Fitting a minibinder to a DUF5615 protein

The surface covered by this binder ran along a helix of the target and across neighboring strands and loops, mixing charged side chains with aliphatic and aromatic ones. The target was a DUF5615 domain-containing protein from Streptosporangiaceae, and the binder was a 92-residue miniprotein that faced it with three strands.

Target sequence: MNGRLLLDEMFPPPLAESLRERGHDVVALVERPGGPGLPDSQVLDLAVAERRCLLTENVRDFEILRARRLHDGHPCAGLLYSGPHRFPRTKTAIGRLIAVLDGLLSEERLPASGQVDWLV

Starting binder: SPTIFIDILPEPTDDPGLVGFLLIVVVFRNGKMKGAFVASSTPPITREELREVLRELKKITDPEELRRVLSKYMDKDKVDEAIDIVEEALNQ

Folding the sequences together gives this model.
């Protein structure tokens, strides 16, 4: 019973494809019609609507959105933050991203609605 | 009257014995967000020091106390920005 993950626009489709090949329910925002360029508030709405945790490198903007949602009593997806220094998105480094995310998804350890965690 | 939301998110570092933190400051007035600020601490600190930061932040009653605490852990320009947001909220 694996969690559901949405990859923010900085993450490439091959990452989502690799995780799906491993049996996980993962979608990249850039794979969706109308996904590229979607404002962060709407990305978060999509994650809520589809009951997905959002993986993003955009910590500042999503923490502000999370604070707003929690203050207003509105739904907020679980947020998983990645540091681009610790987890580069290059072809030579993406294998580590795949391995860590595969582990998190297999262990069902994605942050729940309203919660945040860091990819480590 | 304004509501000032201040929160701390621990932030991983390359040194497992040390952590950073993100300071999040959000100002609401009449149910609307009027200002927001996010910045990382520097330099990294121990988990024990982070617990002290949280304890100090809970005691804060005015912007100058907040400035004093934040100045230990953040660059001056970031502290000034956070305090400006808080002071603007309190002075309206």
């Amino acid at each position: 019973m694996n969690g559901r993950l949405l990859l923010d626009e900085m993450f490439p489709p091959p990452l989502a494809e690799s995780l799906r090949e491993r049996g996980h329910d993962v979608v990249a925002l850039v794979e969706r019609p109308g996904g590229p360029g979607l404002p962060d508030s709407q990305v978060l709405d999509l994650a809520v609507a589809e009951r997905r945790c959002l993986l993003t490198e955009n910590v500042r903007d999503f923490e502000i959105l999370r604070a707003r949602r929690l203050h207003d009593g509105h739904p907020c997806a679980g947020l998983l933050y990645s540091g681009p220094h610790r987890f580069p998105r290059t072809k030579t480094a993406i294998g580590r991203l795949i391995a860590v995310l595969d582990g998190l998804l297999s262990e069902e350890r994605l942050p729940a609605s309203g919660q945040v965690d860091w990819l480590v | 009257s304004p509501t000032i939301f201040i929160d701390i998110l621990p932030e991983p570092t390359d040194d497992p014995g040390l952590v950073g933190f993100l300071l999040i400051v959000v100002v609401f007035r009449n149910g609307k967000m009027k200002g927001a600020f996010v910045a990382s601490s520097t330099p990294p600190i121990t988990r024990e020091e982070l617990r002290e930061v949280l304890r100090e932040l809970k005691k804060i009653t005015d912007p100058e106390e907040l400035r004093r605490v934040l100045s230990k852990y953040m660059d001056k320009d970031k502290v000034d920005e956070a305090i400006d947001i808080v002071e603007e909220a309190l002075n309206q």

Every structure and outcome here was computed, and none was measured. Each mutant was built on and compared with the best design so far, called the template. Mutated residues always belong to the binder, and their contact partners to the target.

The first mutant was P10F/I24Y/F28D. Pro10 had made a backbone hydrogen bond to the target's Trp118, Ile24 had grazed Glu63, and Phe28 had rested on Arg68 and His71. It ranked far worse. No reliable complex emerged, leaving the three mutations impossible to judge separately.

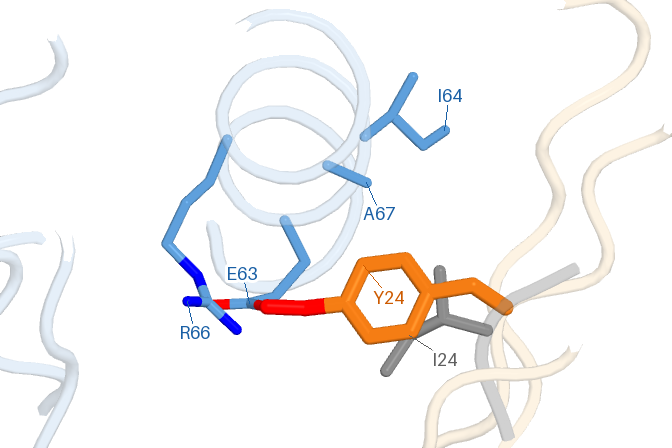
I24Y near Glu63 and Ala67, with the old side chain in gray, the new one in orange and target residues in blue. These views use one predicted model apiece and draw its polar contacts as dashes; the text follows the consensus of the predictions, so the two can differ.

In F5L/L9E/V38F, Phe5 had touched Ala67, Leu9 had nestled among Glu63, Tyr81, Val116 and Trp118, and Val38 had lain against Arg60 and Ile64, with a backbone hydrogen bond to Arg60. The combination was predicted to be severely damaging. Its placement was uncertain, though a carboxylate in a largely hydrophobic site beside Glu63 was a plausible culprit.

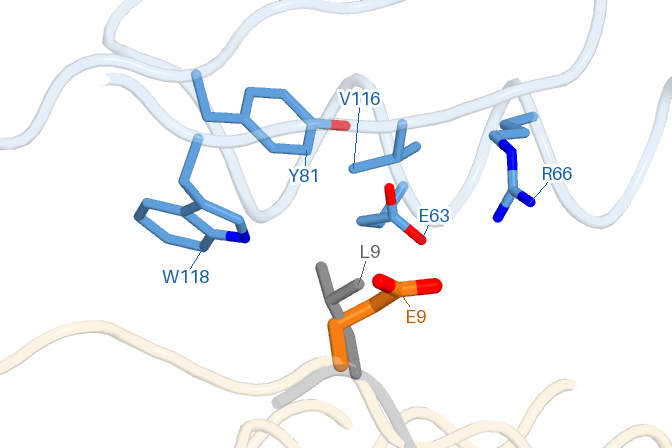
L9E among the target's Glu63, Tyr81, Val116 and Trp118.

L9F/G31D changed the same leucine and a loop glycine that had brushed the target's Asp72. It was expected to reduce affinity sharply. Phe9 kept Glu63 and Val116 but lost Tyr81 and Trp118, Asp31 made only glancing contacts, and the binder's Asp14 lost its salt bridge to Arg86. The ring may have fitted poorly, or Asp31 may have repelled Asp72.

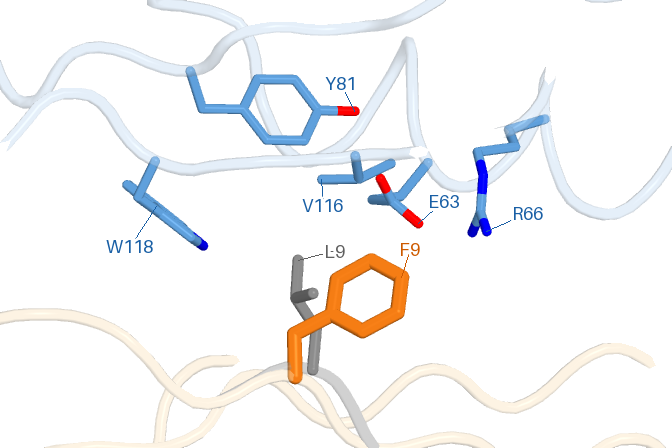
L9F with the target's Glu63, Tyr81, Val116 and Trp118.

P12Y/D14N/F28E replaced a proline lying on Trp118 and Val120, the aspartate paired with Arg86, and the ring on Arg68 and His71. This mutant ranked much worse and could not be placed with confidence. Losing a charge pair and two nonpolar contacts together may have been too much.

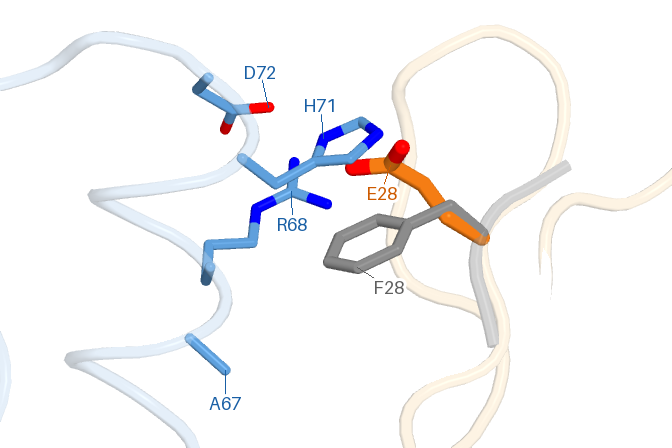
F28E laid onto the template's pose, near the target's Arg68 and His71.

P12G/L22F altered Pro12 again, along with Leu22, which had contacted Val59 and Trp118. It was predicted to destabilize the complex greatly. Phe22 kept both partners, but Gly12 left Trp118 and Val120, and the salt bridge to Arg86 and hydrogen bond to Arg60 disappeared. A flexible glycine probably loosened the loop carrying the binder's Asp14.

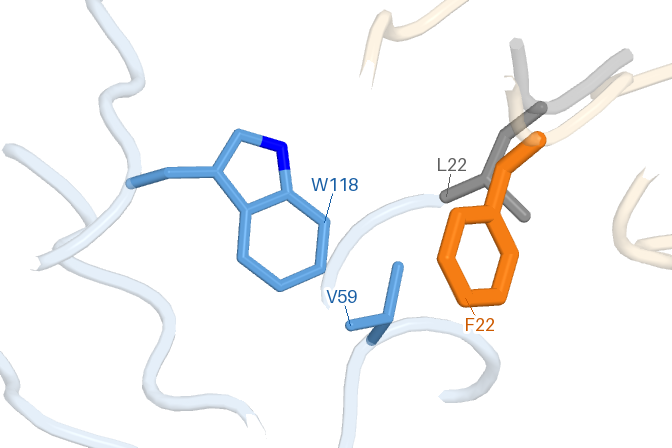
L22F beside the target's Val59 and Trp118.

D14Y/G31R/V38D changed the partner of Arg86, the glycine near Asp72, and the valine on Arg60 and Ile64. The mutant was predicted to bind far more weakly. No dependable pose was found, but tyrosine cannot form a salt bridge, and aspartate would make a poor neighbor for Ile64.

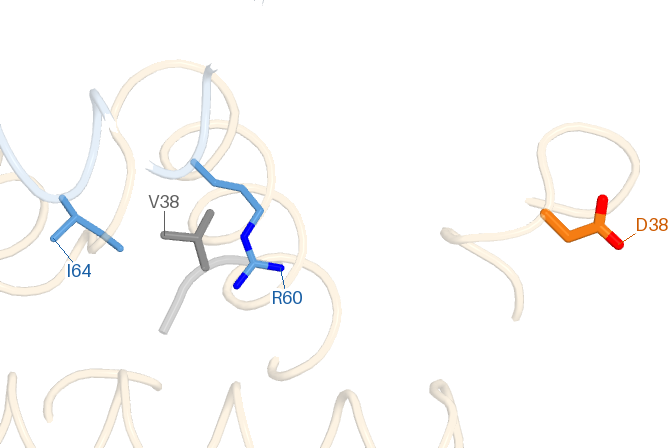
V38D laid onto the template's pose, by the target's Arg60 and Ile64.

L9K/I24K put lysines in place of two residues that had touched Glu63, the leucine also reaching Tyr81, Val116 and Trp118. It ranked far worse, with no trustworthy pose. Any attraction to Glu63 was probably outweighed by the cost of burying charges.

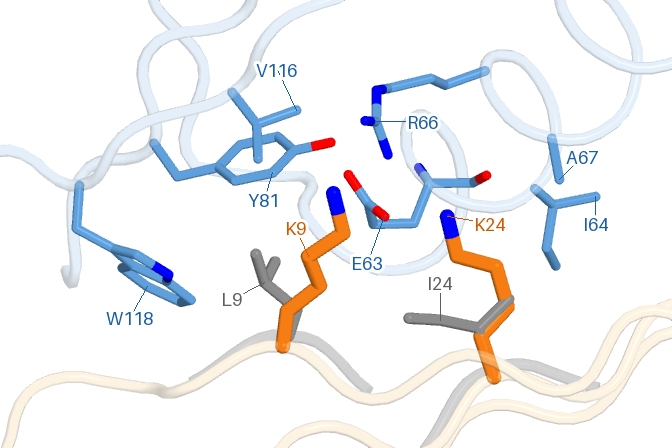
L9K and I24K laid onto the template's pose, near the target's Glu63, Tyr81 and Trp118.

In F5Y/M33I, Phe5 had sat on Ala67 and Met33 on Ile64 and Arg68. The pair was expected to enhance affinity, and it became the template. Tyr5 stayed on Ala67, while Ile33 kept only Arg68. The binder's Asp7 gained a salt bridge to Arg66 and its Gly31 a backbone hydrogen bond to Arg68, although contact with Val59 and the hydrogen bond to Arg60 were lost. The sheet may have settled differently, through either mutation or both.

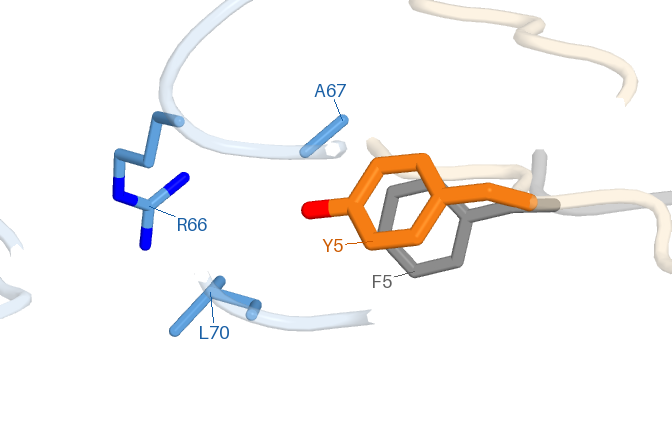
F5Y by the target's Arg66, Ala67 and Leu70.

F37Y/V38A changed Phe37, which had skimmed Arg60, and Val38, which had covered Arg60 and Ile64. It ranked worse. Tyr37 made no lasting contact, Ala38 reached only Arg60, and the salt bridge to Arg66 vanished. Alanine was probably too short to cover Ile64.

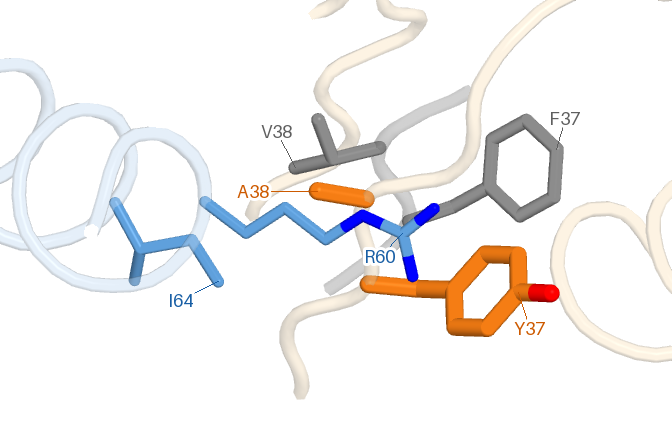
V38A and F37Y near the target's Arg60 and Ile64.

E11R/K32R involved Glu11, which had leaned on Trp118, and Lys32, at the fringe of Arg68. It was predicted to be tolerated, without gain, so the template stayed. Both arginines kept those contacts, suggesting that charge mattered little at position 11.

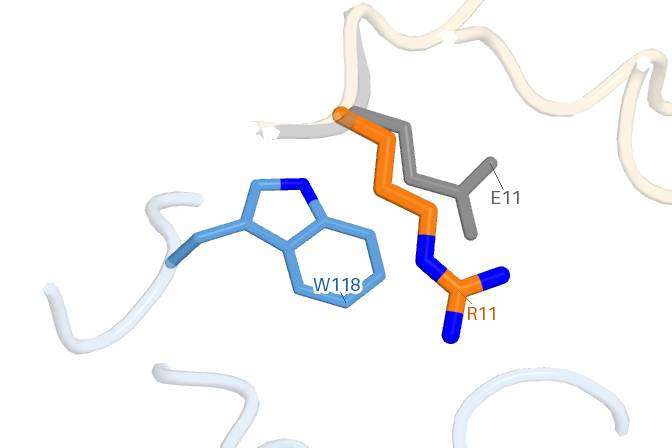
E11R against the target's Trp118.

L9V/I24V shortened Leu9, in its site between Glu63 and the target's strands, and Ile24, now resting on Glu63. It ranked about the same and was not kept. Both valines touched only Glu63, so a small nonpolar residue apparently sufficed at position 9.

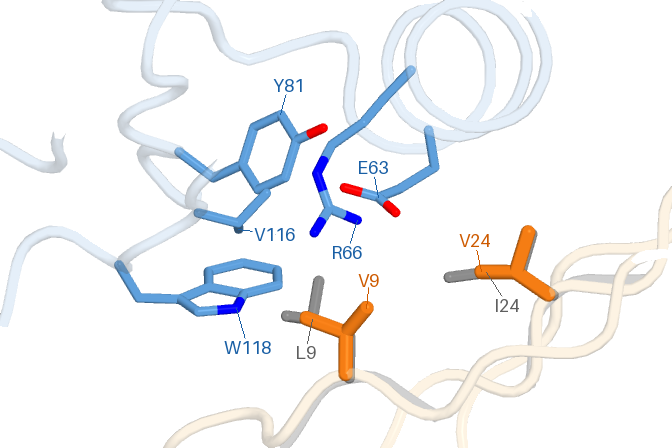
L9V and I24V with the target's Glu63, Tyr81, Val116 and Trp118.

Y5S/P10Q/F28I replaced the tyrosine on Ala67, the proline bonded to Trp118, and the phenylalanine spanning Ala67, Arg68 and His71. Weaker binding was predicted. Gln10 preserved the backbone hydrogen bond, but Ser5 hardly reached Ala67 and Ile28 held only His71. Removing both rings likely left the helix poorly covered.

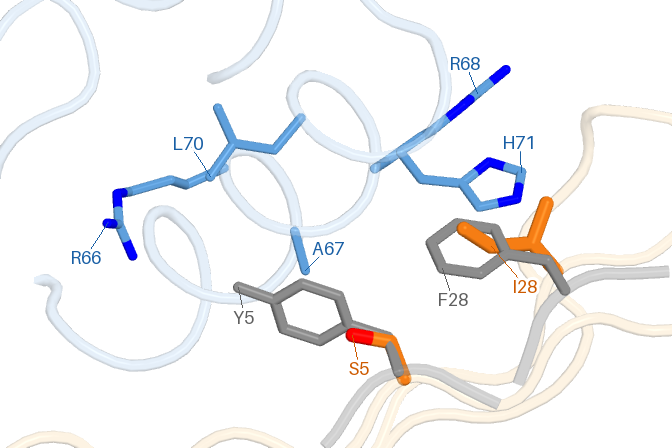
F28I and Y5S along the target's Ala67, Arg68 and His71.

I24V/I85V trimmed Ile24, on Glu63, and Ile85, a helix residue with no steady target contact. It ranked better and became the template. Val24 still touched Glu63, Val85 remained off the interface, and the binder's Leu9 lost Trp118. These contacts did not explain the gain.

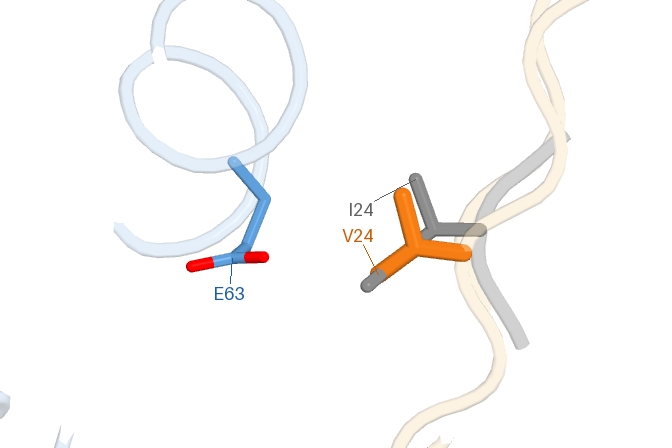
I24V next to the target's Glu63.

L18Q/V53I/V86L changed a loop residue and two helix residues, none in regular contact with the target. It was predicted to be damaging. The replacements made no such contact either, so any cause presumably lay within the binder's fold.

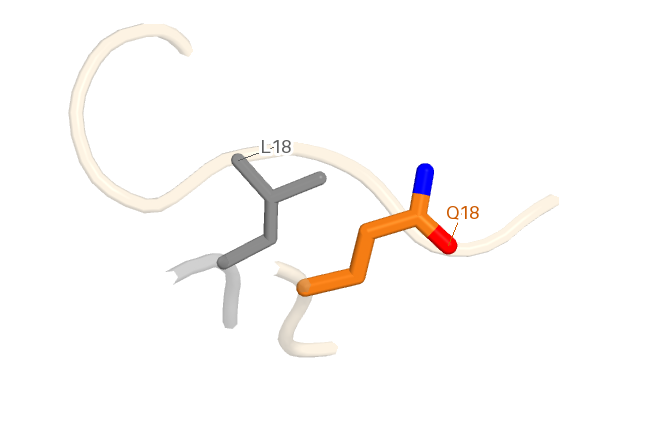
L18Q, with no target residue close enough to be drawn.

In L9D/V38I, Leu9 had been touching Glu63 and Val116, and Val38 had been on Arg60 and Ile64. A large drop in affinity was predicted. Ile38 retained both partners, whereas Asp9, still against Val116, brought its negative charge close to Glu63. Repulsion was the likeliest explanation.

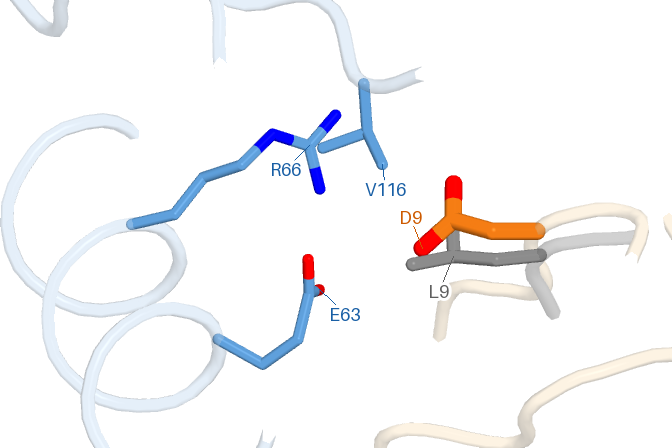
L9D near the target's Glu63, Arg66 and Val116.

T3I/Y5F replaced Thr3, which had just reached His71, and returned Tyr5, on Ala67, to phenylalanine. It ranked far worse. Yet Ile3 settled against His71 and Phe5 touched both Ala67 and Leu70, so the contacts offered no explanation. The tyrosine hydroxyl may have mattered, but it was never changed alone.

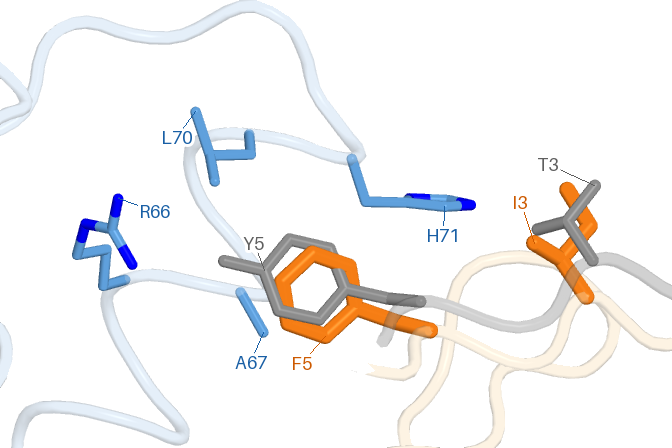
Y5F and T3I by the target's Ala67, Leu70 and His71.

T3V/L22W/V53I changed Thr3 at the edge of His71, Leu22, by now only brushing Val59 and Glu63, and Val53, away from the interface. It was predicted to stabilize the complex and became the template. Val3 rested on His71, Trp22 spanned Val59 and Trp118, and Ile53 stayed clear of the target. The binder's Leu9 regained Tyr81 and Trp118, and its Val26 met Ile64. The broad indole plausibly filled a gap, though its share of the gain was not isolated.

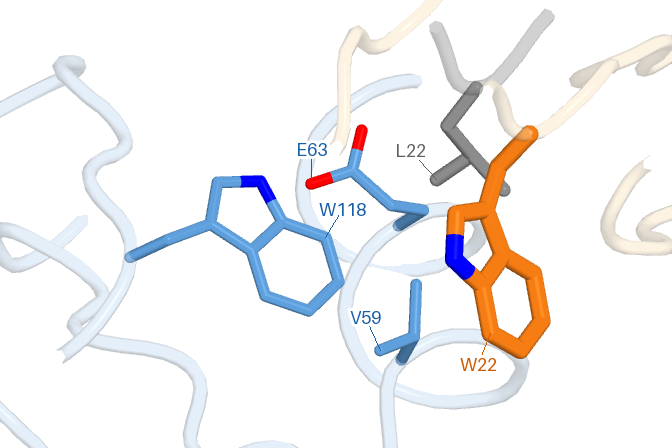
L22W among the target's Val59, Glu63 and Trp118.

L9V/K34V shortened Leu9, again touching Glu63, Tyr81, Val116 and Trp118, and replaced Lys34, which had no stable contact. The ranking was essentially unchanged, and the template stayed. Val9 touched only Glu63 and Val34 nothing consistently, again suggesting that leucine's extra reach was dispensable.

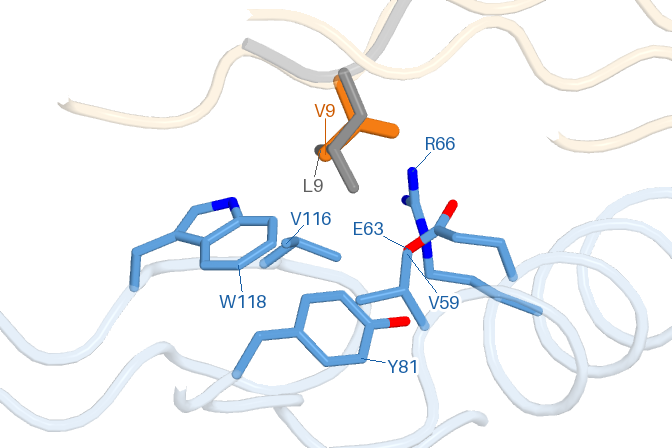
L9V with the target's Glu63, Tyr81, Val116 and Trp118.

The best design carried T3V/F5Y/L22W/I24V/M33I/V53I/I85V. It ranked far better than the start, with a confidently predicted interface.

Final binder: SPVIYIDILPEPTDDPGLVGFWLVVVVFRNGKIKGAFVASSTPPITREELREILRELKKITDPEELRRVLSKYMDKDKVDEAIDVVEEALNQ

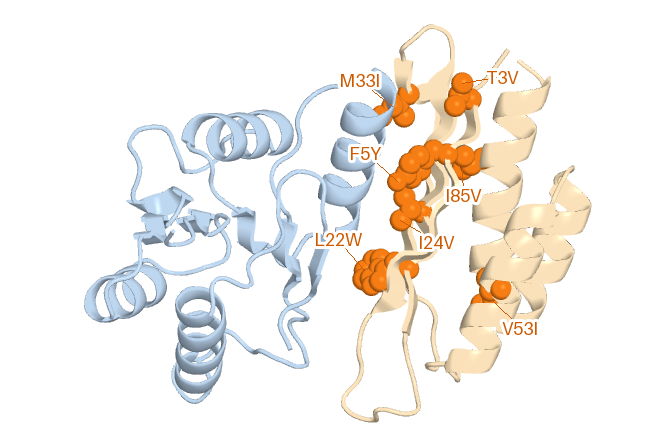
The final complex, with the target in pale blue, the binder in pale orange and the changed side chains as orange spheres.

Overall, the predictions favored broad, mostly nonpolar coverage of the target's helix. In the best design, the binder's Tyr5 and Phe28 covered Ala67, with Phe28 extending to Arg68 and His71. Val3, Val24, Val26, Ile33, Ala36 and Val38 completed that face, from the target's His71 back to Arg60. Around the target's Trp118, the favored arrangement was leucine or valine at binder position 9, a backbone hydrogen bond from position 10, proline at 12 and tryptophan at 22. The binder's Asp7 and Asp14 supplied salt bridges to the target's Arg66 and Arg86.

The predictions argued against charge or a bulky ring at binder position 9, acids at 28 or 38, shrinking residues 5, 12 or 38, and giving up Asp14. Because every mutant combined several mutations, these preferences remained inferences about each position.